# Fitting a nanobody to a helix and its neighboring loops

A protein surface rich in alanine and glycine gives a binder few large side chains to grip. Small nonpolar patches sit among exposed backbone and charged groups, which are costly to strip of water. That is the problem at this site on an acyl-CoA transferase from Brevundimonas, approached here with a nanobody.

The target sequence, possibly a single domain of the protein: MTLHRHAVADALEALLKRVFPNAEVKRDAEAPSRPPAGGLVILRDSDPGEPEVTLSPLSYSYNHAFGVEIVSPSATGSHGLGDMLAELGEVIEGARDLGGLTEWLEATAPDLDDLAAAGAPSVATAMFDLIATYTIPSPLH

The starting nanobody: EVQLVESGGGLVQAGGSLRLSCVASGIDIEDRIMAWYRQPPGNERDWVATIYGDGIFVADSVKGRFTVSRDNAKNTLYLQMNSLEPEDTATYYCWDAEEVIWGQGTLVTVSS

Predicted starting complex, target first:
């Protein structure tokens, strides 16, 4: 038995692995002190929040945010990060329904950790949400 | 290497039934997220139904009339279409989430 939210999470992970075949893709993990050379992507599930409830028929609509952290490939730094974000953006434009699991899939603007900051490591990171909008007939569906 | 091949389309009278097949090769379909889409003539491709594990998700426009299933031994995904309407006329495509690939499609024409 797979809850709808778990199917969404699994589909998001699959999409990230497809877009970033050279990166290590993890679920709900702490970022390591030394990231993989090909880059790192961490997908984090969260509370789907309060649904919008409609009647006739009874349905529950969620805007479920999944946290995403991307760490650039070690060889390319912020340039590689920019390429990864651009590619993901293009894929999302073609996958808004996530194989019918969502009504809409959207990324928030990333919070970027600038390499130029004093004392910062040479690693570039991005943090943002993937917001999956879906409607189910019950919260436990 | 990975292929999805749809079949079973054809001409059918309104109110009739048809079962489409999608045979996969190069992947094992068990527990994968797979879907059916359709593209009506002159229109955009629409989502029809998705299967993930034992979960089935169906578009409102076909709820109660269409269902999706799979036969893991035959590595085949099915779309059972009942109570067909002329509005169901479309090319139907099989889709796999992990490889992000499509089949070539199979045409279903529903006549009055």
């Amino acid at each position: 038995m797979t809850l709808h939210r778990h199917a969404v999470a699994d589909a998001l992970e699959a999409l990230l692995k497809r877009v970033f075949p050279n990166a290590e893709v993890k679920r709900d993990a702490e970022a390591p002190s030394r990231p993989p050379a090909g880059g790192l992507v961490i997908l984090r599930d969260s509370d789907p929040g309060e649904p919008e409830v409609t009647l006739s028929p009874l349905s529950y609509s969620y805007n479920h945010a999944f946290g995403v952290e991307i760490v650039s490939p070690s060889a390319t730094g912020s340039h590689g990060l920019g390429d990864m974000l651009a590619e993901l953006g293009e894929v999302i434009e073609g996958a808004r329904d996530l194989g019918g699991l969502t009504e809409w899939l959207e990324a928030t603007a990333p919070d970027l950790d600038d390499l130029a900051a004093a004392g910062a490591p040479s690693v570039a990171t991005a943090m943002f949400d993937l917001i999956a909008t879906y409607t189910i007939p019950s919260p436990l569906h | 290497e990975v292929q999805l091949v749809e079949s079973g389309g054809g001409l059918v009278q309104a109110g009739g039934s048809l079962r489409l097949s999608c045979v996969a090769s190069g992947i094992d379909i068990e527990d994968r997220i797979m879907a059916w889409y359709r593209q009506p003539p002159g229109n955009e491709r629409d989502w029809v139904a998705t299967i993930y594990g034992d979960g089935i998700f169906v578009a409102d426009s076909v709820k109660g009339r269409f269902t999706v299933s799979r036969d893991n031994a035959k590595n085949t995904l099915y779309l059972q279409m009942n109570s067909l309407e002329p509005e169901d006329t479309a090319t139907y495509y099989c889709w796999d989430a992990e490889e992000v690939i499509w089949g070539q499609g199979t045409l279903v024409t529903v006549s009055s």

Every structure and binding outcome here is computed, and nothing is measured. Residues are numbered sequentially along each chain, not by an antibody scheme. Each mutant is made from and compared with the working design, the best one so far.

## CDR3 and the target helix

What does V100L do in CDR3? Val100 has no contacts to describe, because the starting nanobody cannot be placed reliably on the target. Predicted affinity increases greatly, and this mutant becomes the working design. Leu100 rests against target Arg18, suggesting that the longer side chain reaches the nonpolar stem of the arginine.

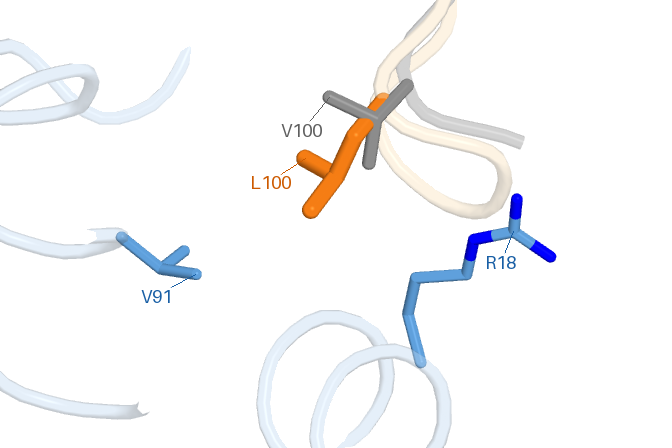
V100L beside target Arg18 and Val91, with the old side chain in gray, the new one in orange and target residues in blue. In every panel, a dashed line is a polar contact in that particular model; some don't hold up in repeat predictions, and the text doesn't count them.

## CDR2 and the target's N-terminal end

Tyr52 in CDR2 lies against target Thr2 and Ala7, so what happens with Y52I? The substitution is predicted to be very damaging, and tyrosine stays. The mutant has no dependable binding orientation, perhaps because a short, branched side chain cannot replace a broad ring.

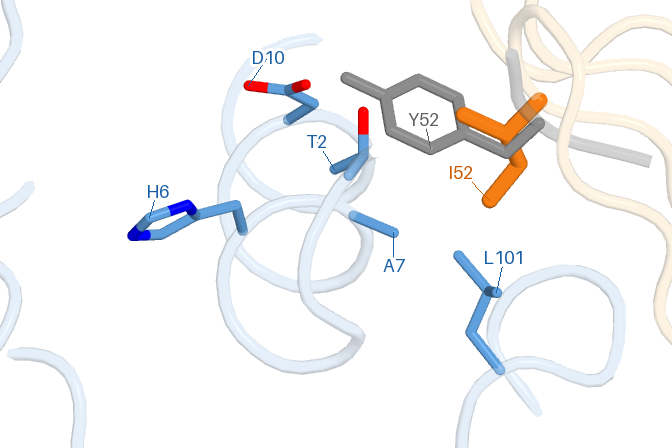
Y52I with target Thr2, His6, Ala7, Asp10 and Leu101.

Does I56L matter, given that Ile56 makes no lasting contact with the target? Predicted affinity is about the same, and the substitution is set aside. Leu56 also stays clear of the target, which probably explains the indifference.

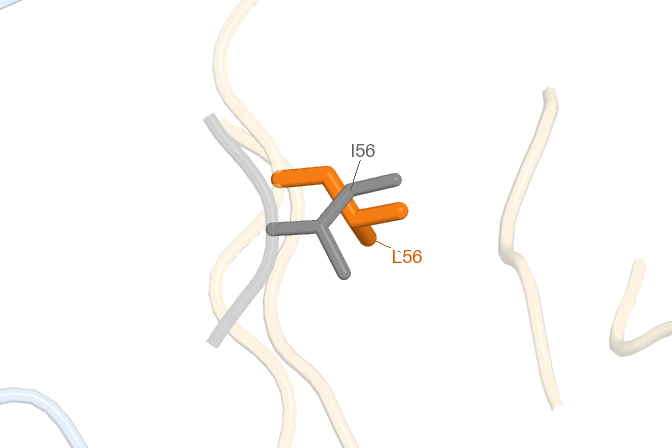
I56L, with no target residue near enough to draw.

How does F57K fare, putting lysine where a phenylalanine leans on target His4 and Leu101? It is predicted to be advantageous and joins the working design. Lys57 keeps the His4 contact and trades Leu101 for a hydrogen bond to the backbone of target Gly100, while nanobody Tyr37 settles against target Gly99. Lysine may suit this spot because its stem can pack while its tip bonds to exposed backbone.

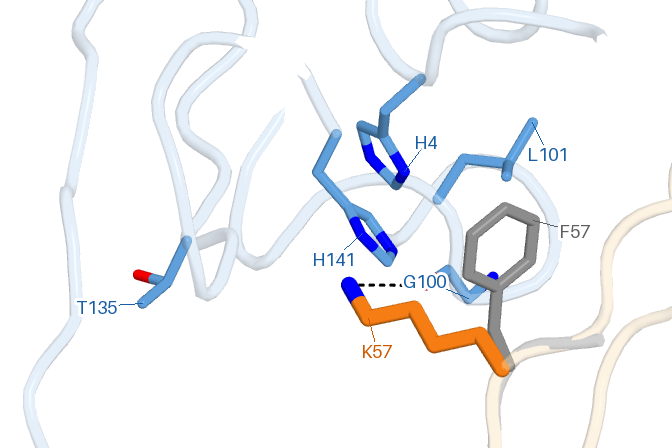
F57K among target His4, Gly100, Leu101, Thr135 and His141.

What follows from G53E, at a glycine that only grazes target Thr2? Predicted affinity decreases sharply, so Gly53 remains. The glutamate also just brushes Thr2, and new hydrogen bonds run from nanobody Tyr37 to target Gly100 and from nanobody Asp54 to target Met1 and Thr2. These contacts do not explain the loss.

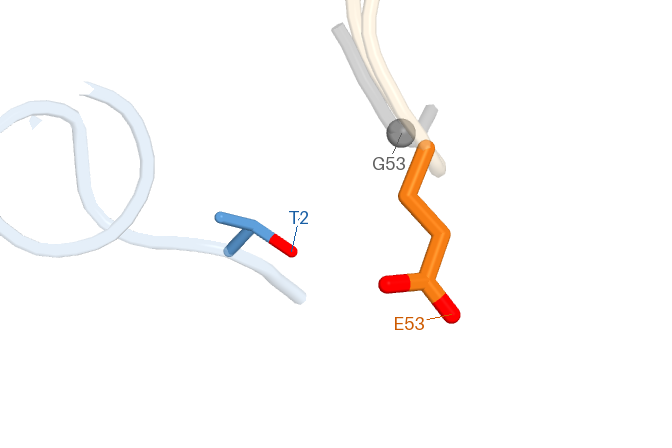
G53E next to target Thr2.

## Around target Ala14 and the glycine loop

Glu98 in CDR3 sits against target Ala14. What if E98N shortens it and removes its charge? The change is predicted to be tolerated, with no gain, and is not kept. Asn98 still meets Ala14, though nanobody Tyr37 loses its contact with target Gly99. Touching a methyl group presumably requires no charge.

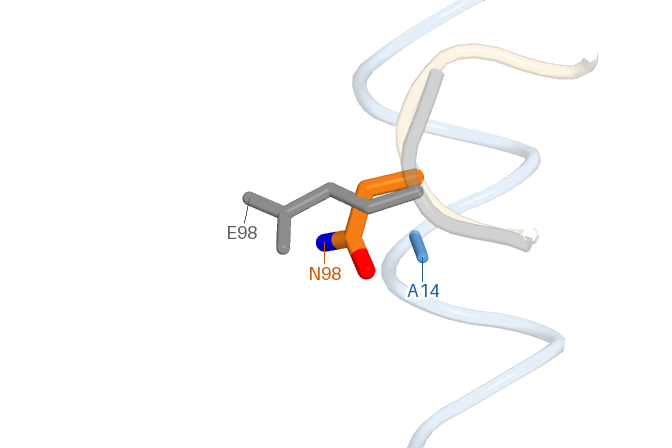
E98N next to target Ala14.

What about A97P, where the nanobody's alanine lightly touches target Ala14? This is predicted to be highly damaging and is dropped. The nanobody docks differently, with Pro97 against target Ala37, Ser74 and Ala75. Proline restricts the backbone and may disturb the CDR3 shape that fits the original site.

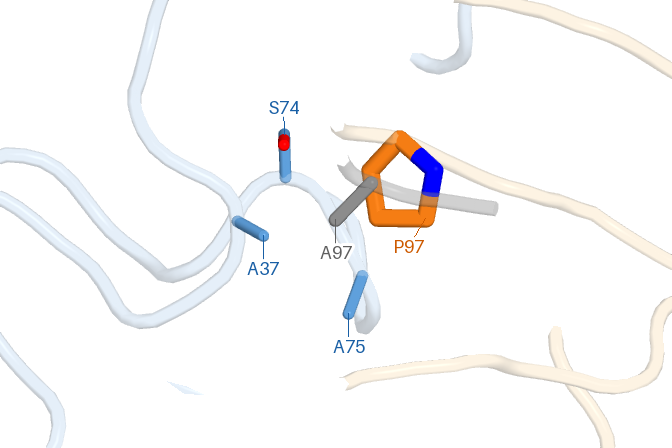
A97P with target Ala37, Ser74 and Ala75, the old binder laid onto the new pose.

Ala35 in CDR1 makes only glancing contact with target Gly99. What does the larger ring of A35H do there? Predicted affinity decreases steeply, and alanine is retained. No reliable complex emerges, possibly because histidine is too bulky to fit against the target's glycine loop.

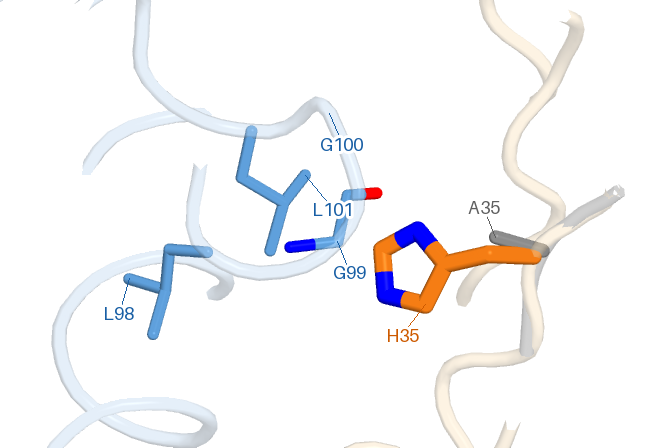
A35H laid onto the earlier design's pose, with target Leu98, Gly99, Gly100 and Leu101.

## Between target Thr2 and the helix face

What comes of G55L, at a CDR2 glycine with no consistent target contact? Predicted affinity increases, and Leu55 is carried forward. It packs against target Thr2, to which nanobody Asp54 gains a hydrogen bond. Nanobody Tyr52 leaves target Leu101 and gains both packing and a hydrogen bond with target Asp10. The benefit may come from these adjustments as well as from the leucine's own contact.

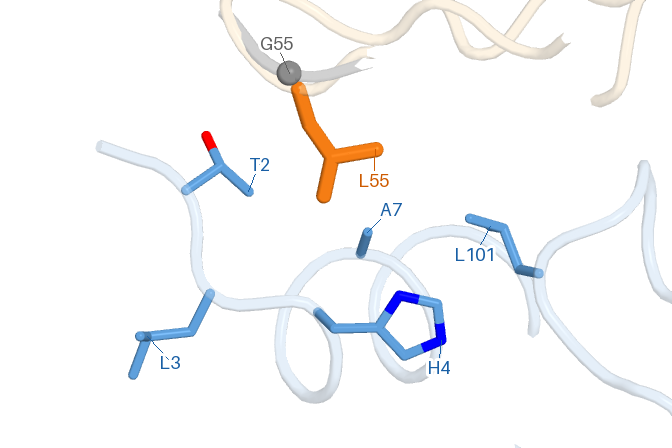
G55L with target Thr2, Leu3, His4, Ala7 and Leu101.

With Tyr52 now spanning target Thr2, Ala7 and Asp10 and hydrogen-bonding to the aspartate, how does Y52L compare? It is predicted to be severely damaging and is discarded. As with isoleucine, the nanobody cannot be placed with confidence, so hydrophobicity alone seems insufficient here.

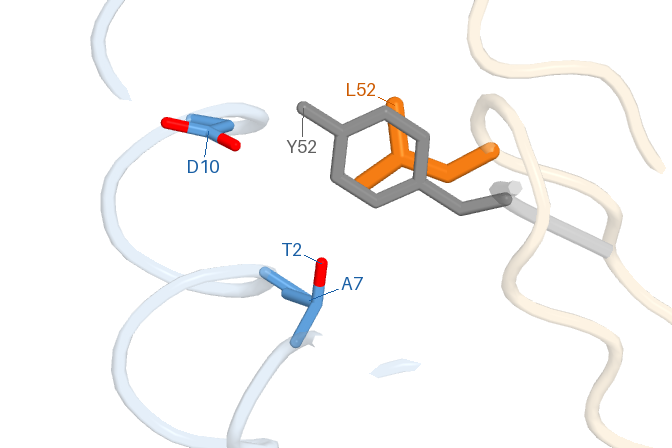
Y52L facing target Thr2, Ala7 and Asp10.

Does E98N behave differently now that Glu98 only skims target Ala14 and Arg18? Predicted affinity holds steady, and glutamate stays. Asn98 makes the same faint contacts, as might be expected at the edge of an interface.

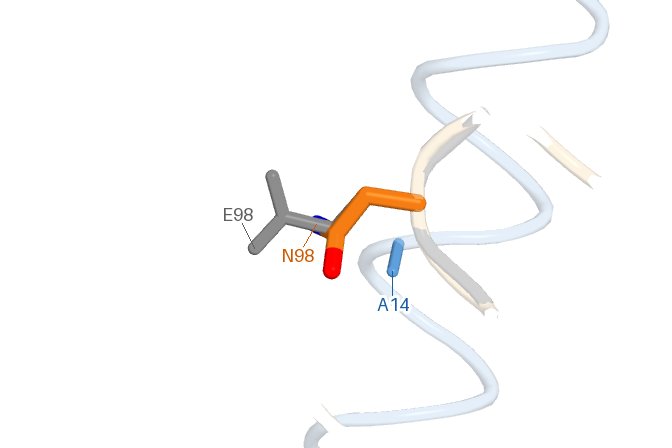
E98N beside target Ala14.

And G53E, now that Gly53 has no persistent target contact? This time it is predicted to be tolerated, though it is not adopted. Glu53 hydrogen-bonds to target Thr2 but lies near the like charge of target Asp10, and the two effects may cancel. That bond is absent from the earlier G53E mutant, suggesting that the cost of glutamate depends on the surrounding loop.

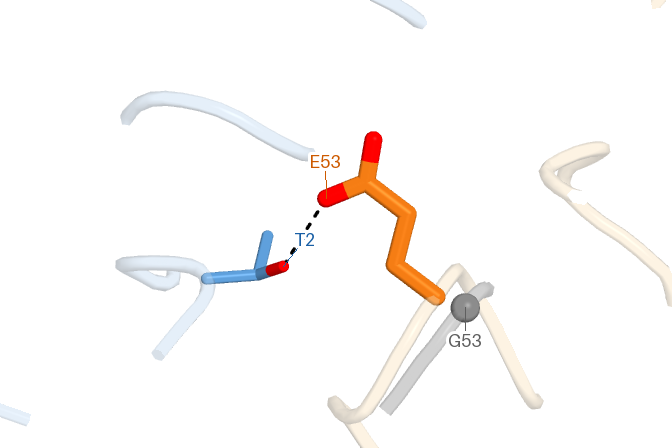
G53E beside target Thr2.

What happens when D28T and E98Y come together? Asp28 in CDR1 has no regular partner on the target, while Glu98 brushes target Ala14 and Arg18. The pair leaves predicted affinity essentially unchanged, and neither is kept. Thr28 stays out of contact and Tyr98 lies against Ala14, so fuller contact at this edge appears to add little.

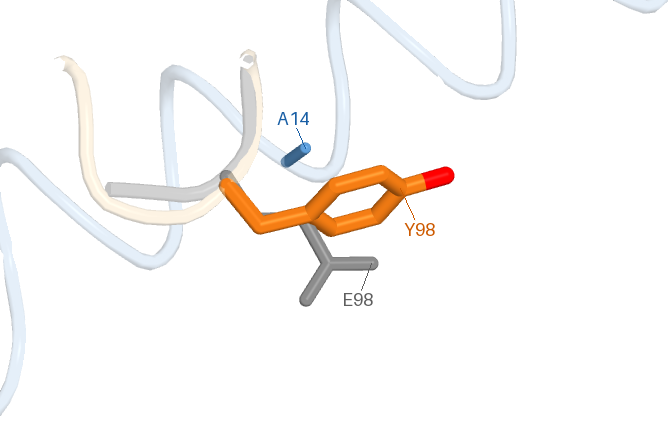
E98Y beside target Ala14.

How about I56L with A97L, where Ile56 sits off the target and Ala97 just reaches target Ala14? The combination is predicted to be advantageous, and both enter the working design. Leu56 remains out of contact, whereas Leu97 nestles among target Ala11, Ala14 and Leu98. Nanobody Leu100 gains a contact with target Leu15, and nanobody Ile33 loses one with target Asp10. Since I56L alone is neutral in an earlier design, filling this nonpolar patch is the likelier explanation, although A97L is not tested by itself.

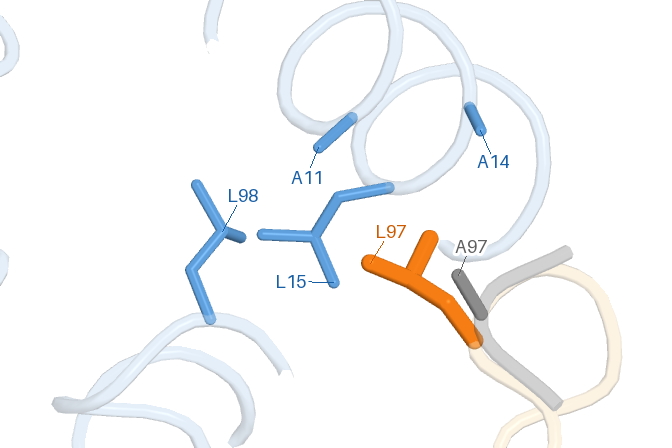
A97L among target Ala11, Ala14, Leu15 and Leu98.

## Target Asp10 and the surrounding surface

What does a flexible chain do in Y52M, replacing the tyrosine that covers target Thr2, Ala7 and Asp10? Predicted affinity decreases greatly, and Tyr52 stays. Met52 reaches Ala7 and Asp10 but lacks the Thr2 contact and the hydrogen bond. Nanobody Asp54 lets go of target Met1 and nanobody Ile33 of target Leu101, although nanobody Leu100 picks up target Val91. The rigid ring may help position its neighbors.

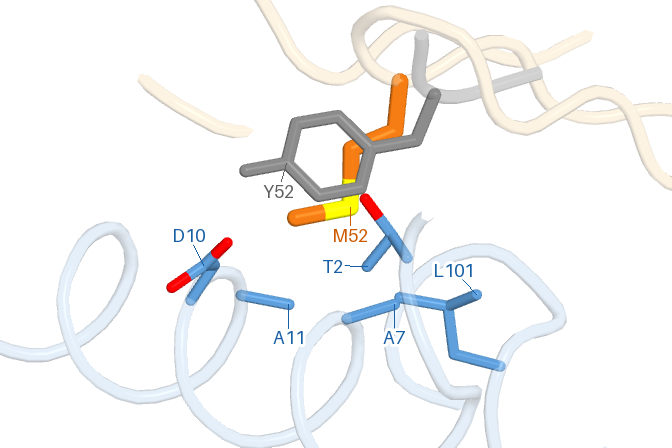
Y52M with target Thr2, Ala7, Asp10, Ala11 and Leu101.

Thr50 in CDR2 hydrogen-bonds to the backbone of target Gly99. What if T50L removes its hydroxyl? The swap is predicted to be tolerated, and the working design stays as it is. Leu50 packs against target Gly99 and Leu101. Nanobody Ala35 and Trp47 also close on Gly99, and nanobody Tyr37 bonds to its backbone. These gains may offset losses nearby, where nanobody Tyr52 leaves target Thr2 and nanobody Asp54 gives up its bonds to the backbone of target Met1 and Thr2.

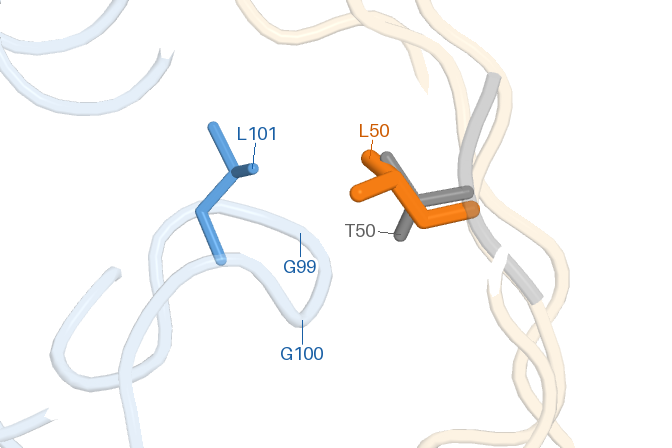
T50L beside target Gly99, Gly100 and Leu101.

With leucine next door and Glu98 only grazing target Arg18, does E98N register? Predicted affinity again hardly moves, and the substitution is left out. Asn98 lightly touches target Ala14 and Arg18, consistent with a peripheral position.

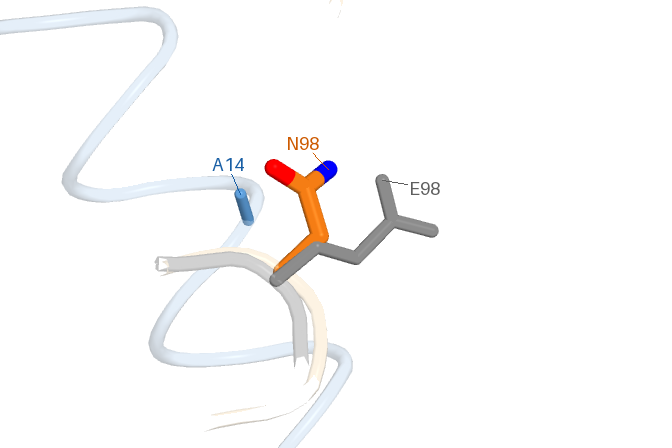
E98N near target Ala14.

What does Y52R do, putting a positive charge where tyrosine packs against target Thr2, Ala7 and Asp10 and bonds to the aspartate? It is predicted to be strongly damaging and is not kept. Arg52 packs against Asp10 and forms a salt bridge with it, but no longer covers Thr2 or Ala7. Nanobody Asp54 also loses its hold on target Met1 and the Thr2 backbone. Charge pairing apparently cannot replace the ring's fit.

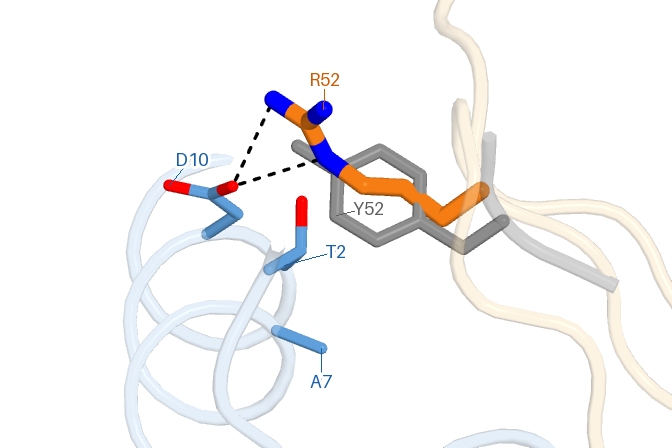
Y52R facing target Thr2, Ala7 and Asp10.

## The whole interface

The best design carries G55L, I56L, F57K, A97L and V100L. Its predicted affinity is far above that of the starting nanobody, and its interface is modelled with confidence.

Its sequence: EVQLVESGGGLVQAGGSLRLSCVASGIDIEDRIMAWYRQPPGNERDWVATIYGDLLKVADSVKGRFTVSRDNAKNTLYLQMNSLEPEDTATYYCWDLEELIWGQGTLVTVSS

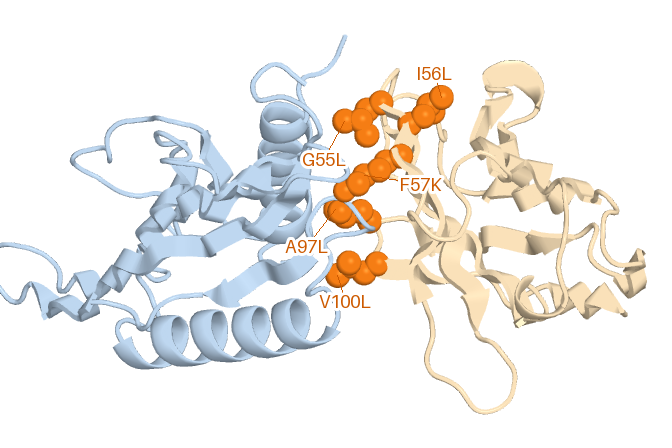
The final complex, with the target in pale blue, the nanobody in pale orange and side chains that differ from the start as orange spheres.

Along the helix, the predictions favor a tyrosine at nanobody position 52, covering target Thr2, Ala7 and Asp10 and hydrogen-bonding to the aspartate. They also favor leucine at 100, against target Leu15 and Arg18, and probably at 97, over target Ala11, Ala14 and Leu98. Between these leucines, nanobody Glu99 forms a salt bridge with target Arg18.

At the target's loops, they favor packing combined with partners for exposed backbone. Nanobody Leu55 covers target Thr2 while nanobody Asp54 bonds to the N-terminal backbone. The nanobody's Trp47 and Thr50 bond to target Gly99, and its Lys57 to target Gly100, though position 50 also accepts leucine. Nanobody positions 28, 56 and 98 appear indifferent to the substitutions tried.

The predictions argue against replacing nanobody Tyr52 with an aliphatic or positively charged side chain, putting histidine at 35 or proline at 97, and adding glutamate at 53, which is neutral at best.